# Substitutions in a nanobody against a bacterial UBP-type domain

The nanobody covers a patch of strands and loops on its target, a bacterial UBP-type domain-containing protein. Two tryptophans and a phenylalanine on the strands form an aromatic surface, bordered by polar and charged side chains. All structures and outcomes here come from computer prediction rather than measurement, so real binding may differ.

Target sequence: MTATVDPHLMYVRNVLPRTPQGCEECLVGGSSWPHLRLCPRCGHVGCCDSSPMRHASRHAHAVGDPIVESYEPGENWRWCYVDQAFA

Starting nanobody: QVQLQESGGGLVQPGGSLRLSCAASGRIDSNDAMSWFRQAPGKEREFVATARWSTGSTFYADSVQGRFTVSRDNAKNTVYLQMNSLKPEDTAVYYCAISRDPLHFYYPDYWGQGTQVTVSS

Computed backbone of the complex, before any changes:
């Protein structure tokens, strides 16, 4: 099945990561992250859903930013939390 | 716990096609990502394609986009990789993999044994 363009990609911007060194909330709270996500709308860097705190998905739900992308070297995927699909 | 067995590899000429199969024995969860990776001689294993088991949503590496298609047969617990327009640089051992989190597909929890694909004239 050919993937369709996710309409939530309209919210993607060219933003710089706010905390390039790691998950914004984990850095403040002293917790750790296995993998990082970037919000391409606002620059939030958060930990993945495999982490205890799941800051990236919590951020997306709290502020209504539907798109997340990987912030890991060599990964170039985007995900839409609203449509539960790759974007 | 799940075990994965790939099949369908072989020798094919450039421009040809192959279809790989990966049969899973054991449980596949709706949130699983079923993925294909490959490893060429002297290179690191690299991501090829993934599909979310529940929805069939897919993502492909740039090098295979438009040429490879991943699909699944839920009744047979099987994922397929249709490889078209094959190139010599597609030569590798192809691995099927499962991740228990669909966004963790680069870091699978379970791996298959691999099947050799050779693209050569």
């Amino acid at each position: 099945m050919t993937a369709t363009v996710d309409p939530h990609l309209m919210y993607v911007r060219n933003v710089l990561p706010r905390t390039p060194q790691g998950c914004e909330e984990c850095l403040v709270g002293g917790s750790s992250w296995p993998h990082l996500r970037l919000c391409p709308r606002c620059g939030h860097v958060g930990c993945c859903d495999s982490s205890p705190m799941r800051h990236a998905s919590r951020h997306a739900h709290a502020v209504g930013d539907p798109i997340v992308e990987s912030y890991e070297p060599g990964e170039n995927w985007r995900w839409c939390y609203v449509d539960q699909a790759f974007a | 716990q799940v075990q994965l067995q790939e099949s369908g590899g072989g020798l094919v000429q450039p421009g040809g096609s192959l279809r790989l199969s990966c049969a899973a024995s054991g449980r596949i969860d709706s949130n699983d990502a079923m993925s294909w990776f490959r490893q060429a001689p002297g290179k690191e294993r690299e991501f090829v394609a993934t599909a979310r088991w529940s929805t069939g949503s897919t993502f492909y590496a740039d090098s295979v986009q438009g040429r490879f298609t991943v699909s699944r047969d839920n009744a047979k617990n099987t994922v397929y990789l249709q490889m078209n327009s094959l190139k010599p640089e597609d030569t590798a051992v192809y691995y099927c993999a499962i991740s228990r989190d669909p966004l963790h597909f680069y870091y699978p929890d379970y791996w298959g044994q691999g099947t050799q694909v050779t693209v050569s004239s």

Numbering is sequential along each chain, without an antibody scheme. The nanobody makes contact mainly through its CDR2 and CDR3 loops. Each variant is built from and compared with the parent sequence, the best design so far.

## F59W and Y106A

Problem: Phe59 in CDR2 rests on target Asn76, Trp77 and Phe86, and Tyr106 in CDR3 on Glu75 and Trp77. What happens if the first grows and the second shrinks?

Solution: Predicted binding is much weaker, and the nanobody cannot be placed reliably. Crowding at 59 or the missing ring at 106 could be responsible.

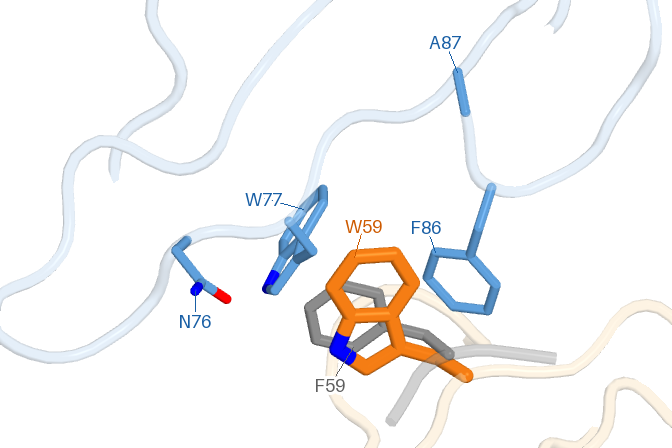
F59W near target Asn76, Trp77 and Phe86, with the old side chain gray, the new one orange and target residues blue. Throughout, dashed lines are the polar contacts of just the one model drawn; only those that persist from model to model count as bonds in the text.

## F59L

Problem: Can leucine replace Phe59 against target Asn76, Trp77 and Phe86?

Solution: Predicted binding is about the same, and the parent sequence stays. Leu59 leaves Asn76 but still meets both rings, which may suffice. Binder Arg52 loses a hydrogen bond to target Gln84.

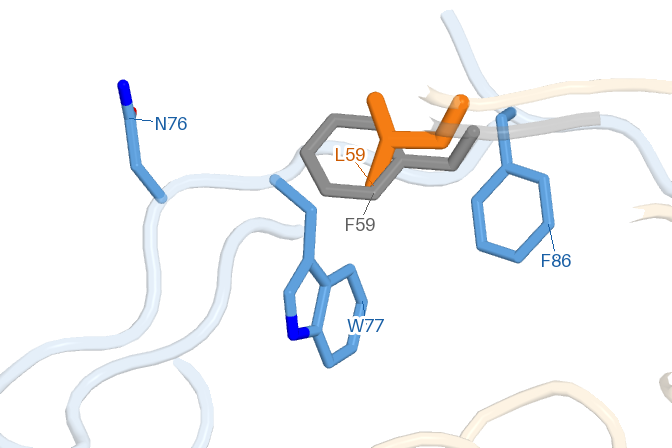
F59L beside target Asn76, Trp77 and Phe86.

## H104E

Problem: His104 in CDR3 touches target His35 and Cys48 and hydrogen-bonds to His35. What does an acid do here?

Solution: H104E is predicted to boost binding greatly and enters the parent sequence. Glu104 gives up Cys48, keeps the His35 contacts and forms a salt bridge with target Arg37. That charge pairing probably explains the gain.

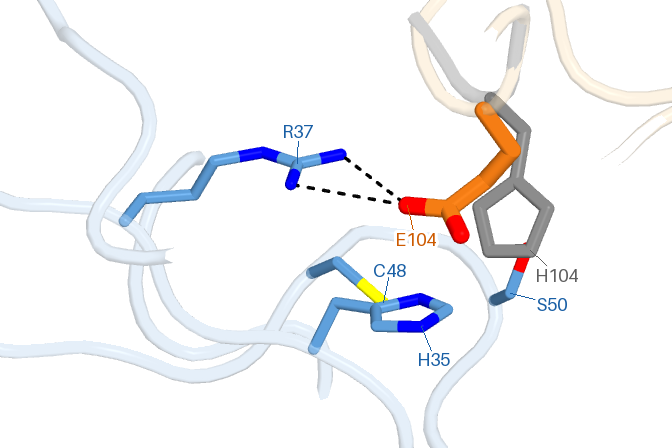
H104E with target His35, Arg37, Cys48 and Ser50.

## L103I, Y106W and Y107D

Problem: In CDR3, Leu103 lies on target Trp77, Trp79 and Phe86, its backbone bonding to Arg37. Tyr106 meets target Glu75 and Trp77, and Tyr107 meets His35 and Glu75. How does replacing all three fare?

Solution: The modelled interface deteriorates. Ile103 trades Phe86 and Arg37 for target Asp49 and Tyr81, Trp106 keeps its partners, and Asp107 only grazes His35. Binder Glu104 also loses His35, suggesting a shifted loop.

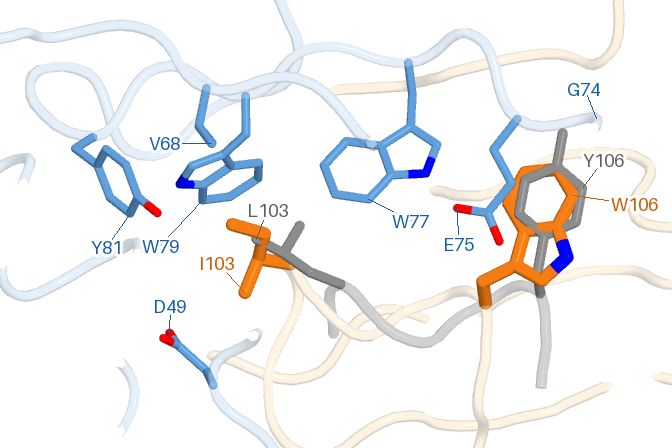
L103I and Y106W among target Asp49, Glu75, Trp77, Trp79 and Tyr81.

## E104M, F105W and Y107F

Problem: Glu104 pairs with target Arg37, Phe105 covers target Trp77 and Phe86, and Tyr107 hydrogen-bonds to target Glu75. What follows from these substitutions?

Solution: This variant is predicted to bind far more weakly, with no dependable arrangement. Losing the charge, losing the hydroxyl and enlarging the ring may all contribute.

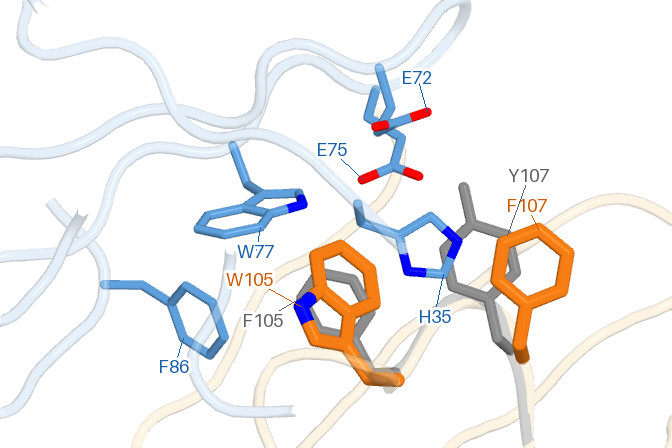
Y107F and F105W, laid onto the earlier design's pose, near target His35, Glu75, Trp77 and Phe86.

## T58N

Problem: Thr58 in CDR2 just brushes target Phe86. Does asparagine make a difference?

Solution: Predicted binding is essentially unchanged, and the substitution is not kept. Binder Glu104 gains contact with target Cys48, but Asn58 stays peripheral, which probably explains the tolerance.

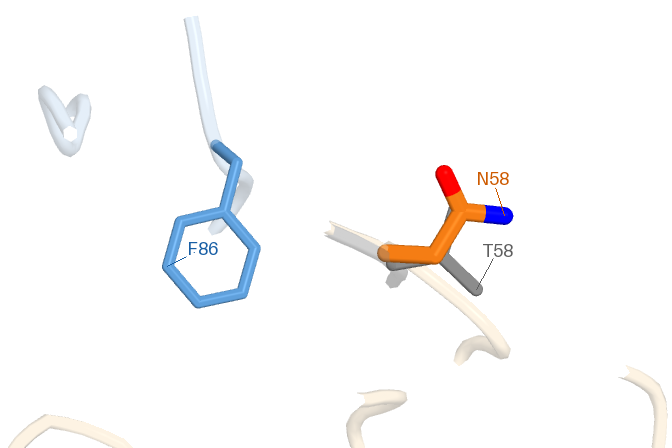
T58N beside target Phe86.

## Y107A

Problem: Tyr107 lies against target His35 and Glu75 and hydrogen-bonds to the latter. What if it is trimmed to alanine?

Solution: Y107A is predicted to diminish binding sharply. Ala107 makes no lasting contact, and binder Tyr106 comes off target Trp77, so Tyr107 may also steady its neighbour.

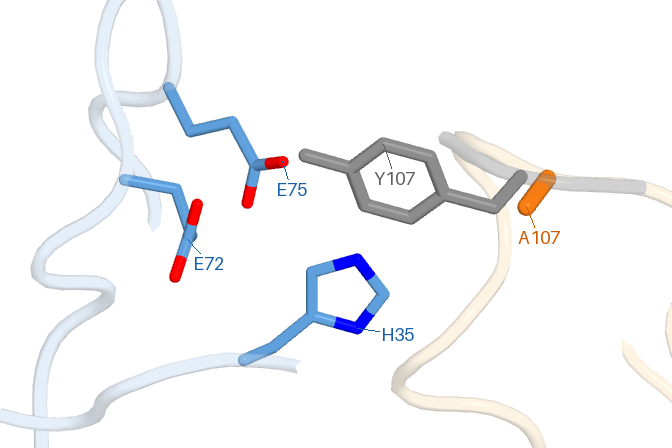
Y107A with target His35, Glu72 and Glu75.

## F59I

Problem: How does isoleucine compare with Phe59 on target Asn76, Trp77 and Phe86?

Solution: Predicted binding is weaker. Ile59 touches the same two rings as the tolerated leucine, so the contacts do not explain the difference.

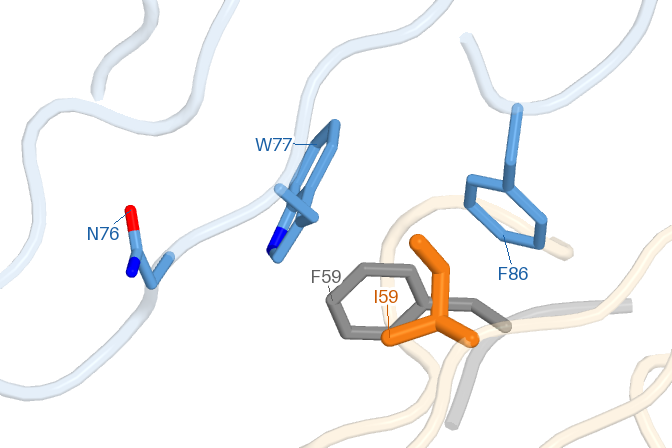
F59I near target Asn76, Trp77 and Phe86.

## R52F and Y107S

Problem: Arg52 in CDR2 leans on target Trp79 and hydrogen-bonds to Gln84, while Tyr107 engages target His35 and Glu75. What do phenylalanine and serine bring?

Solution: Predicted binding holds roughly level, and neither is retained. Phe52 keeps Trp79, Ser107 scarcely reaches His35, and binder Thr55 gains a hydrogen bond to the Gln84 backbone. Changes in CDR2 might offset the lost tyrosine, but the effects cannot be separated.

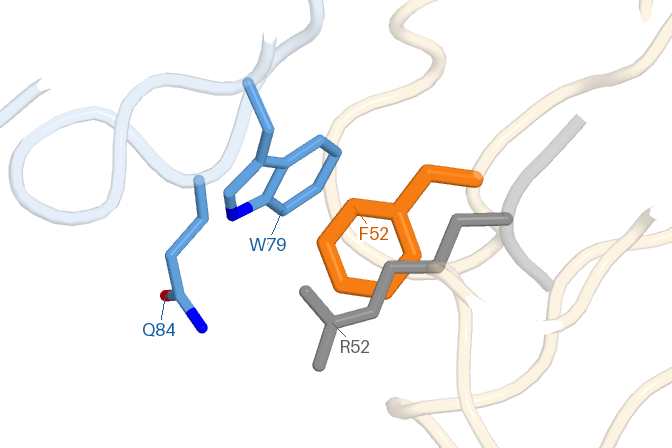
R52F beside target Trp79 and Gln84.

## A33L and D101E

Problem: Ala33 in CDR1 has no stable contact, and Asp101 in CDR3 hydrogen-bonds to target Ser50. What comes of lengthening both?

Solution: The variant is predicted to bind more tightly and becomes the parent sequence. Leu33 reaches target Phe86 as binder Leu103 leaves it, Glu101 still bonds to Ser50, and binder Pro102 meets target Asp49. Leucine plausibly suits the nonpolar ring, though either substitution could supply the gain.

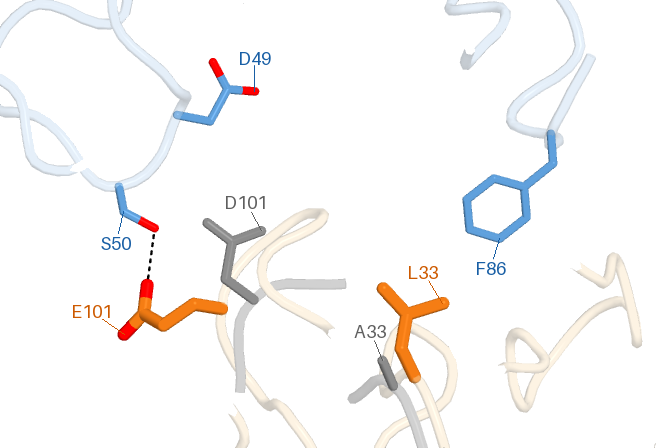
D101E and A33L with target Asp49, Ser50 and Phe86.

## Y107L

Problem: Tyr107 touches target His35 and hydrogen-bonds to Glu75. Can leucine stand in?

Solution: The modelled interface deteriorates badly. Leu107 hardly meets His35, and binder Glu101 loses its bond to target Ser50. Hydrophobic bulk apparently cannot replace the ring and hydroxyl.

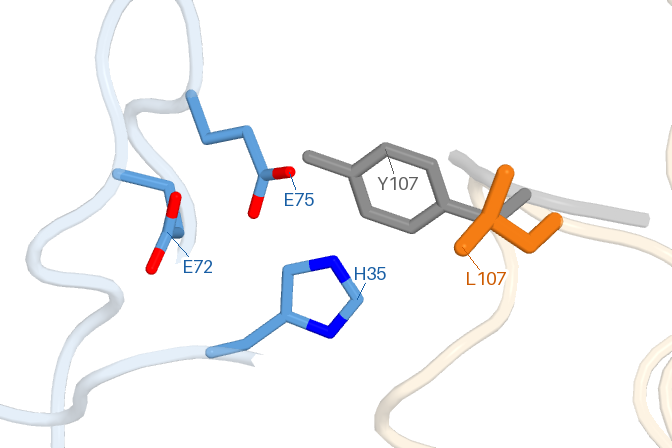
Y107L near target His35, Glu72 and Glu75.

## T58N in the Leu33 and Glu101 background

Problem: Thr58 still only skims target Phe86. Does asparagine behave differently in this parent sequence?

Solution: Predicted binding again barely moves, so threonine stays. Asn58 skims the same ring, probably too lightly to matter.

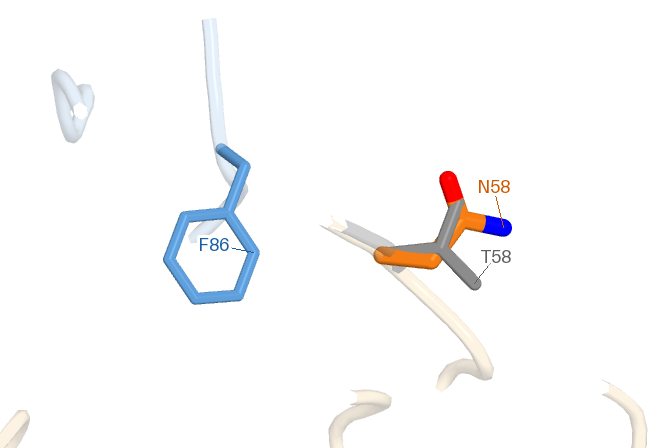
T58N next to target Phe86.

## F105V, Y106F and Y107L

Problem: Phe105, Tyr106 and Tyr107 together cover target His35, Glu75, Trp77 and Phe86. What if each becomes smaller?

Solution: Predicted binding is far weaker, and the placement is uncertain. Y107L alone has a similar outcome and could account for this, leaving the other two unresolved.

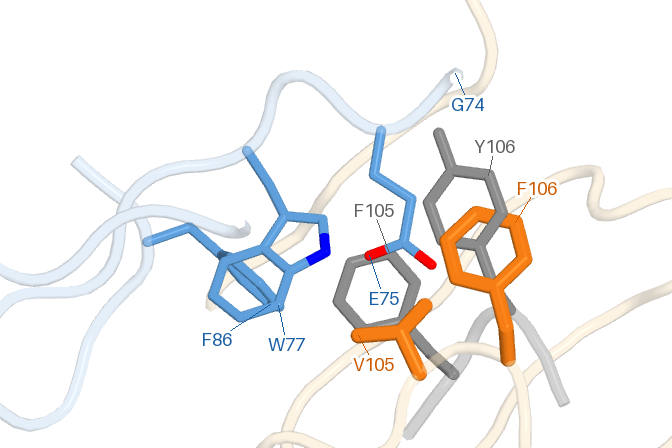
Y106F and F105V with target Glu75, Trp77 and Phe86.

## E101T and L103W

Problem: Glu101 bonds to target Ser50, and Leu103 sits on target Trp77 and Trp79 with a backbone bond to Arg37. How do threonine and tryptophan fit?

Solution: Together they are predicted to diminish binding greatly. Both bonds disappear, although Trp103 adds contacts with target Asp49 and Tyr81. Binder Arg52 comes off Trp79, suggesting that the large ring displaces its neighbours.

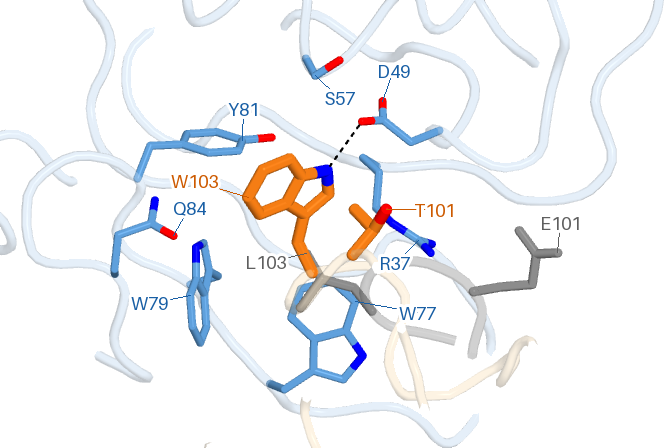
L103W and E101T among target Arg37, Asp49, Trp77, Trp79 and Tyr81.

## T50I and L103I

Problem: Thr50 in CDR2 touches target Phe86, and Leu103 touches target Trp77, Trp79 and Arg37. What does isoleucine do at both positions?

Solution: The nanobody is predicted to bind much more weakly, without a trustworthy orientation. Extra bulk at 50 or branching near the backbone at 103 may spoil the fit.

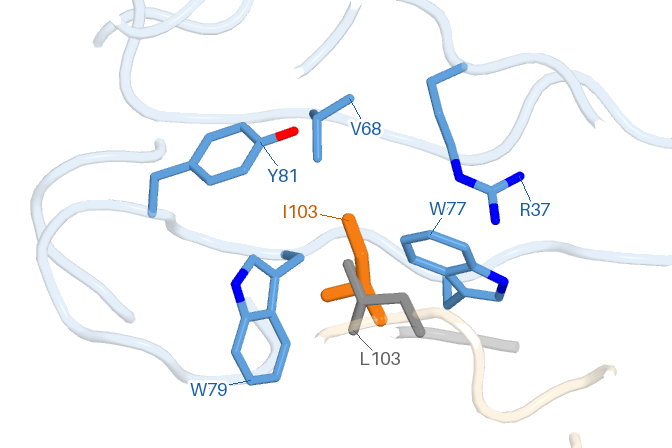
L103I near target Arg37, Trp77, Trp79 and Tyr81.

## S57N and L103G

Problem: Ser57 in CDR2 contacts target Ala85 and hydrogen-bonds to the Phe86 backbone, while Leu103 covers target Trp77 and Trp79. What if serine grows and leucine loses its side chain?

Solution: The modelled interface deteriorates severely. Asn57 keeps serine's contacts, and Gly103 retains the backbone bond to target Arg37 but leaves both tryptophans. That lost packing is the likelier cause, perhaps compounded by binder Glu101 approaching the like-charged target Asp49.

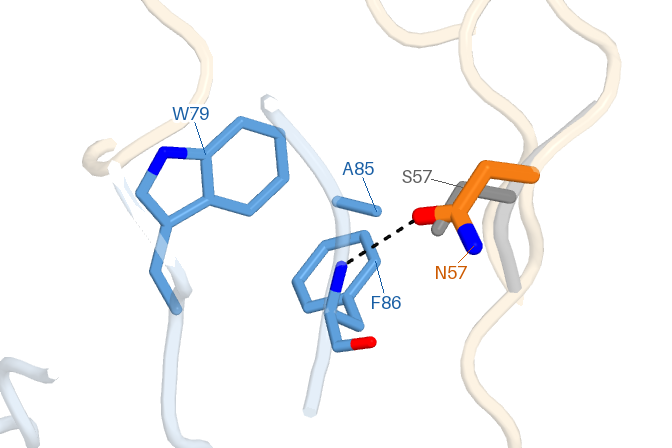
S57N beside target Trp79, Ala85 and Phe86.

## E101F and Y106R

Problem: Glu101 bonds to target Ser50, and Tyr106 spans target Glu75 and Trp77. What results from a ring at 101 and a positive charge at 106?

Solution: Predicted binding is much weaker. Arg106 forms a salt bridge with Glu75 but leaves Trp77, while Phe101 lies on target Asp49 and Ser50 without a hydrogen bond. The new charge pair seemingly cannot repay these losses.

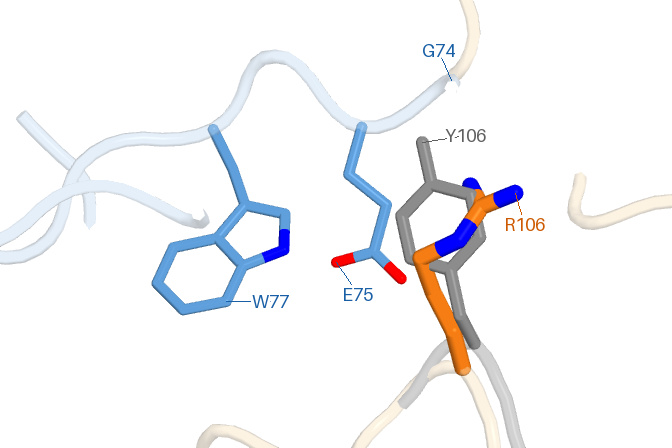
Y106R with target Gly74, Glu75 and Trp77.

## R52L, T58N and F59V

Problem: Arg52 engages target Trp79 and Gln84, Thr58 grazes target Phe86, and Phe59 covers target Asn76, Trp77 and Phe86. How does this reshaped CDR2 fare?

Solution: The modelled interface improves, and all three enter the parent sequence. Leu52 and Asn58 make only faint contact, while Val59 keeps Trp77 and Phe86. Binder Leu103 regains Phe86 and loses its backbone bond to target Arg37. Smaller side chains may let CDR3 settle differently, but no single substitution can be credited.

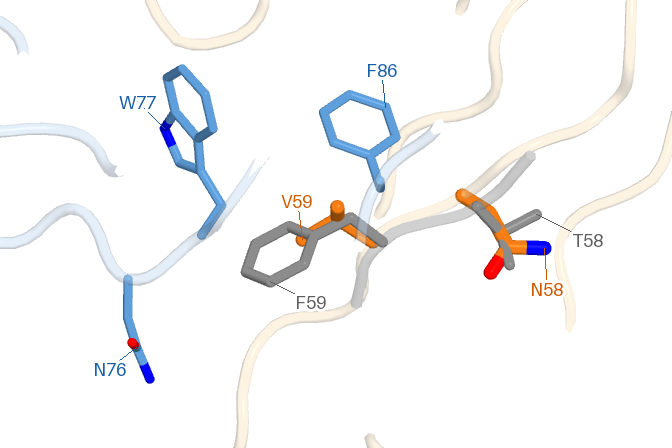
F59V and T58N near target Asn76, Trp77 and Phe86.

## S57R and Y106A

Problem: Ser57 meets target Ala85 and the Phe86 backbone, and Tyr106 rests on target Glu75 and Trp77. What do arginine and alanine do?

Solution: The pair is predicted to diminish binding steeply, leaving no reliable placement. The other variant containing Y106A behaves likewise, which suggests that the ring matters, though Arg57 could also crowd the site.

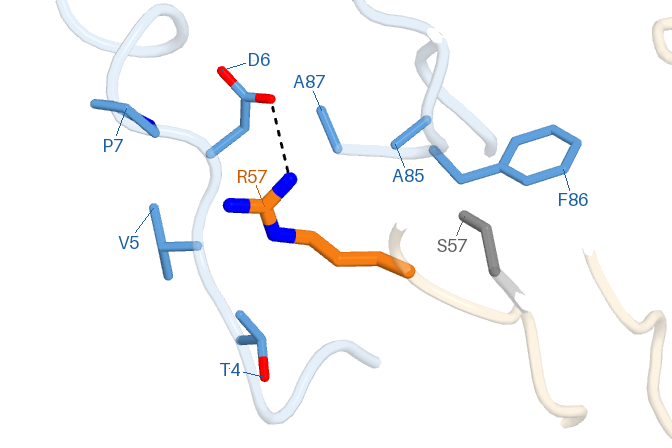
S57R with target Asp6, Ala85, Phe86 and Ala87.

## The resulting design

The best design overall carries A33L, R52L, T58N, F59V, D101E and H104E. It is predicted to bind far more tightly than the starting nanobody, with a confidently modelled interface.

Final sequence: QVQLQESGGGLVQPGGSLRLSCAASGRIDSNDLMSWFRQAPGKEREFVATALWSTGSNVYADSVQGRFTVSRDNAKNTVYLQMNSLKPEDTAVYYCAISREPLEFYYPDYWGQGTQVTVSS

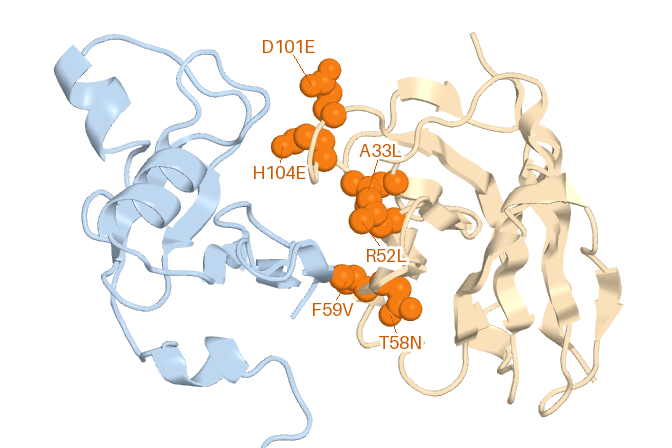
The whole final complex, with the target pale blue, the binder pale orange and side chains that differ from the start as orange spheres.

## What this target wants from a binder

The predictions favor nonpolar cover over target Trp77, Trp79 and Phe86. Binder Leu103, Phe105 and Tyr106 supply it from CDR3, joined by Leu33, Thr50 and Val59. At the polar border, the clearest gain comes from glutamate at binder position 104, facing target Arg37 and His35. Tyrosine is favored at 107, where it meets target His35 and hydrogen-bonds to Glu75. Binder Ser57 and Glu101 add hydrogen bonds to the target's Phe86 backbone and Ser50.

Binder positions 52, 58 and 59 allow some variation, although isoleucine at 59 weakens predicted binding. The predictions argue against alanine or leucine at 107. They also disfavor replacing Leu103 or Phe105, or removing the ring at 106, though that evidence comes only from combined substitutions.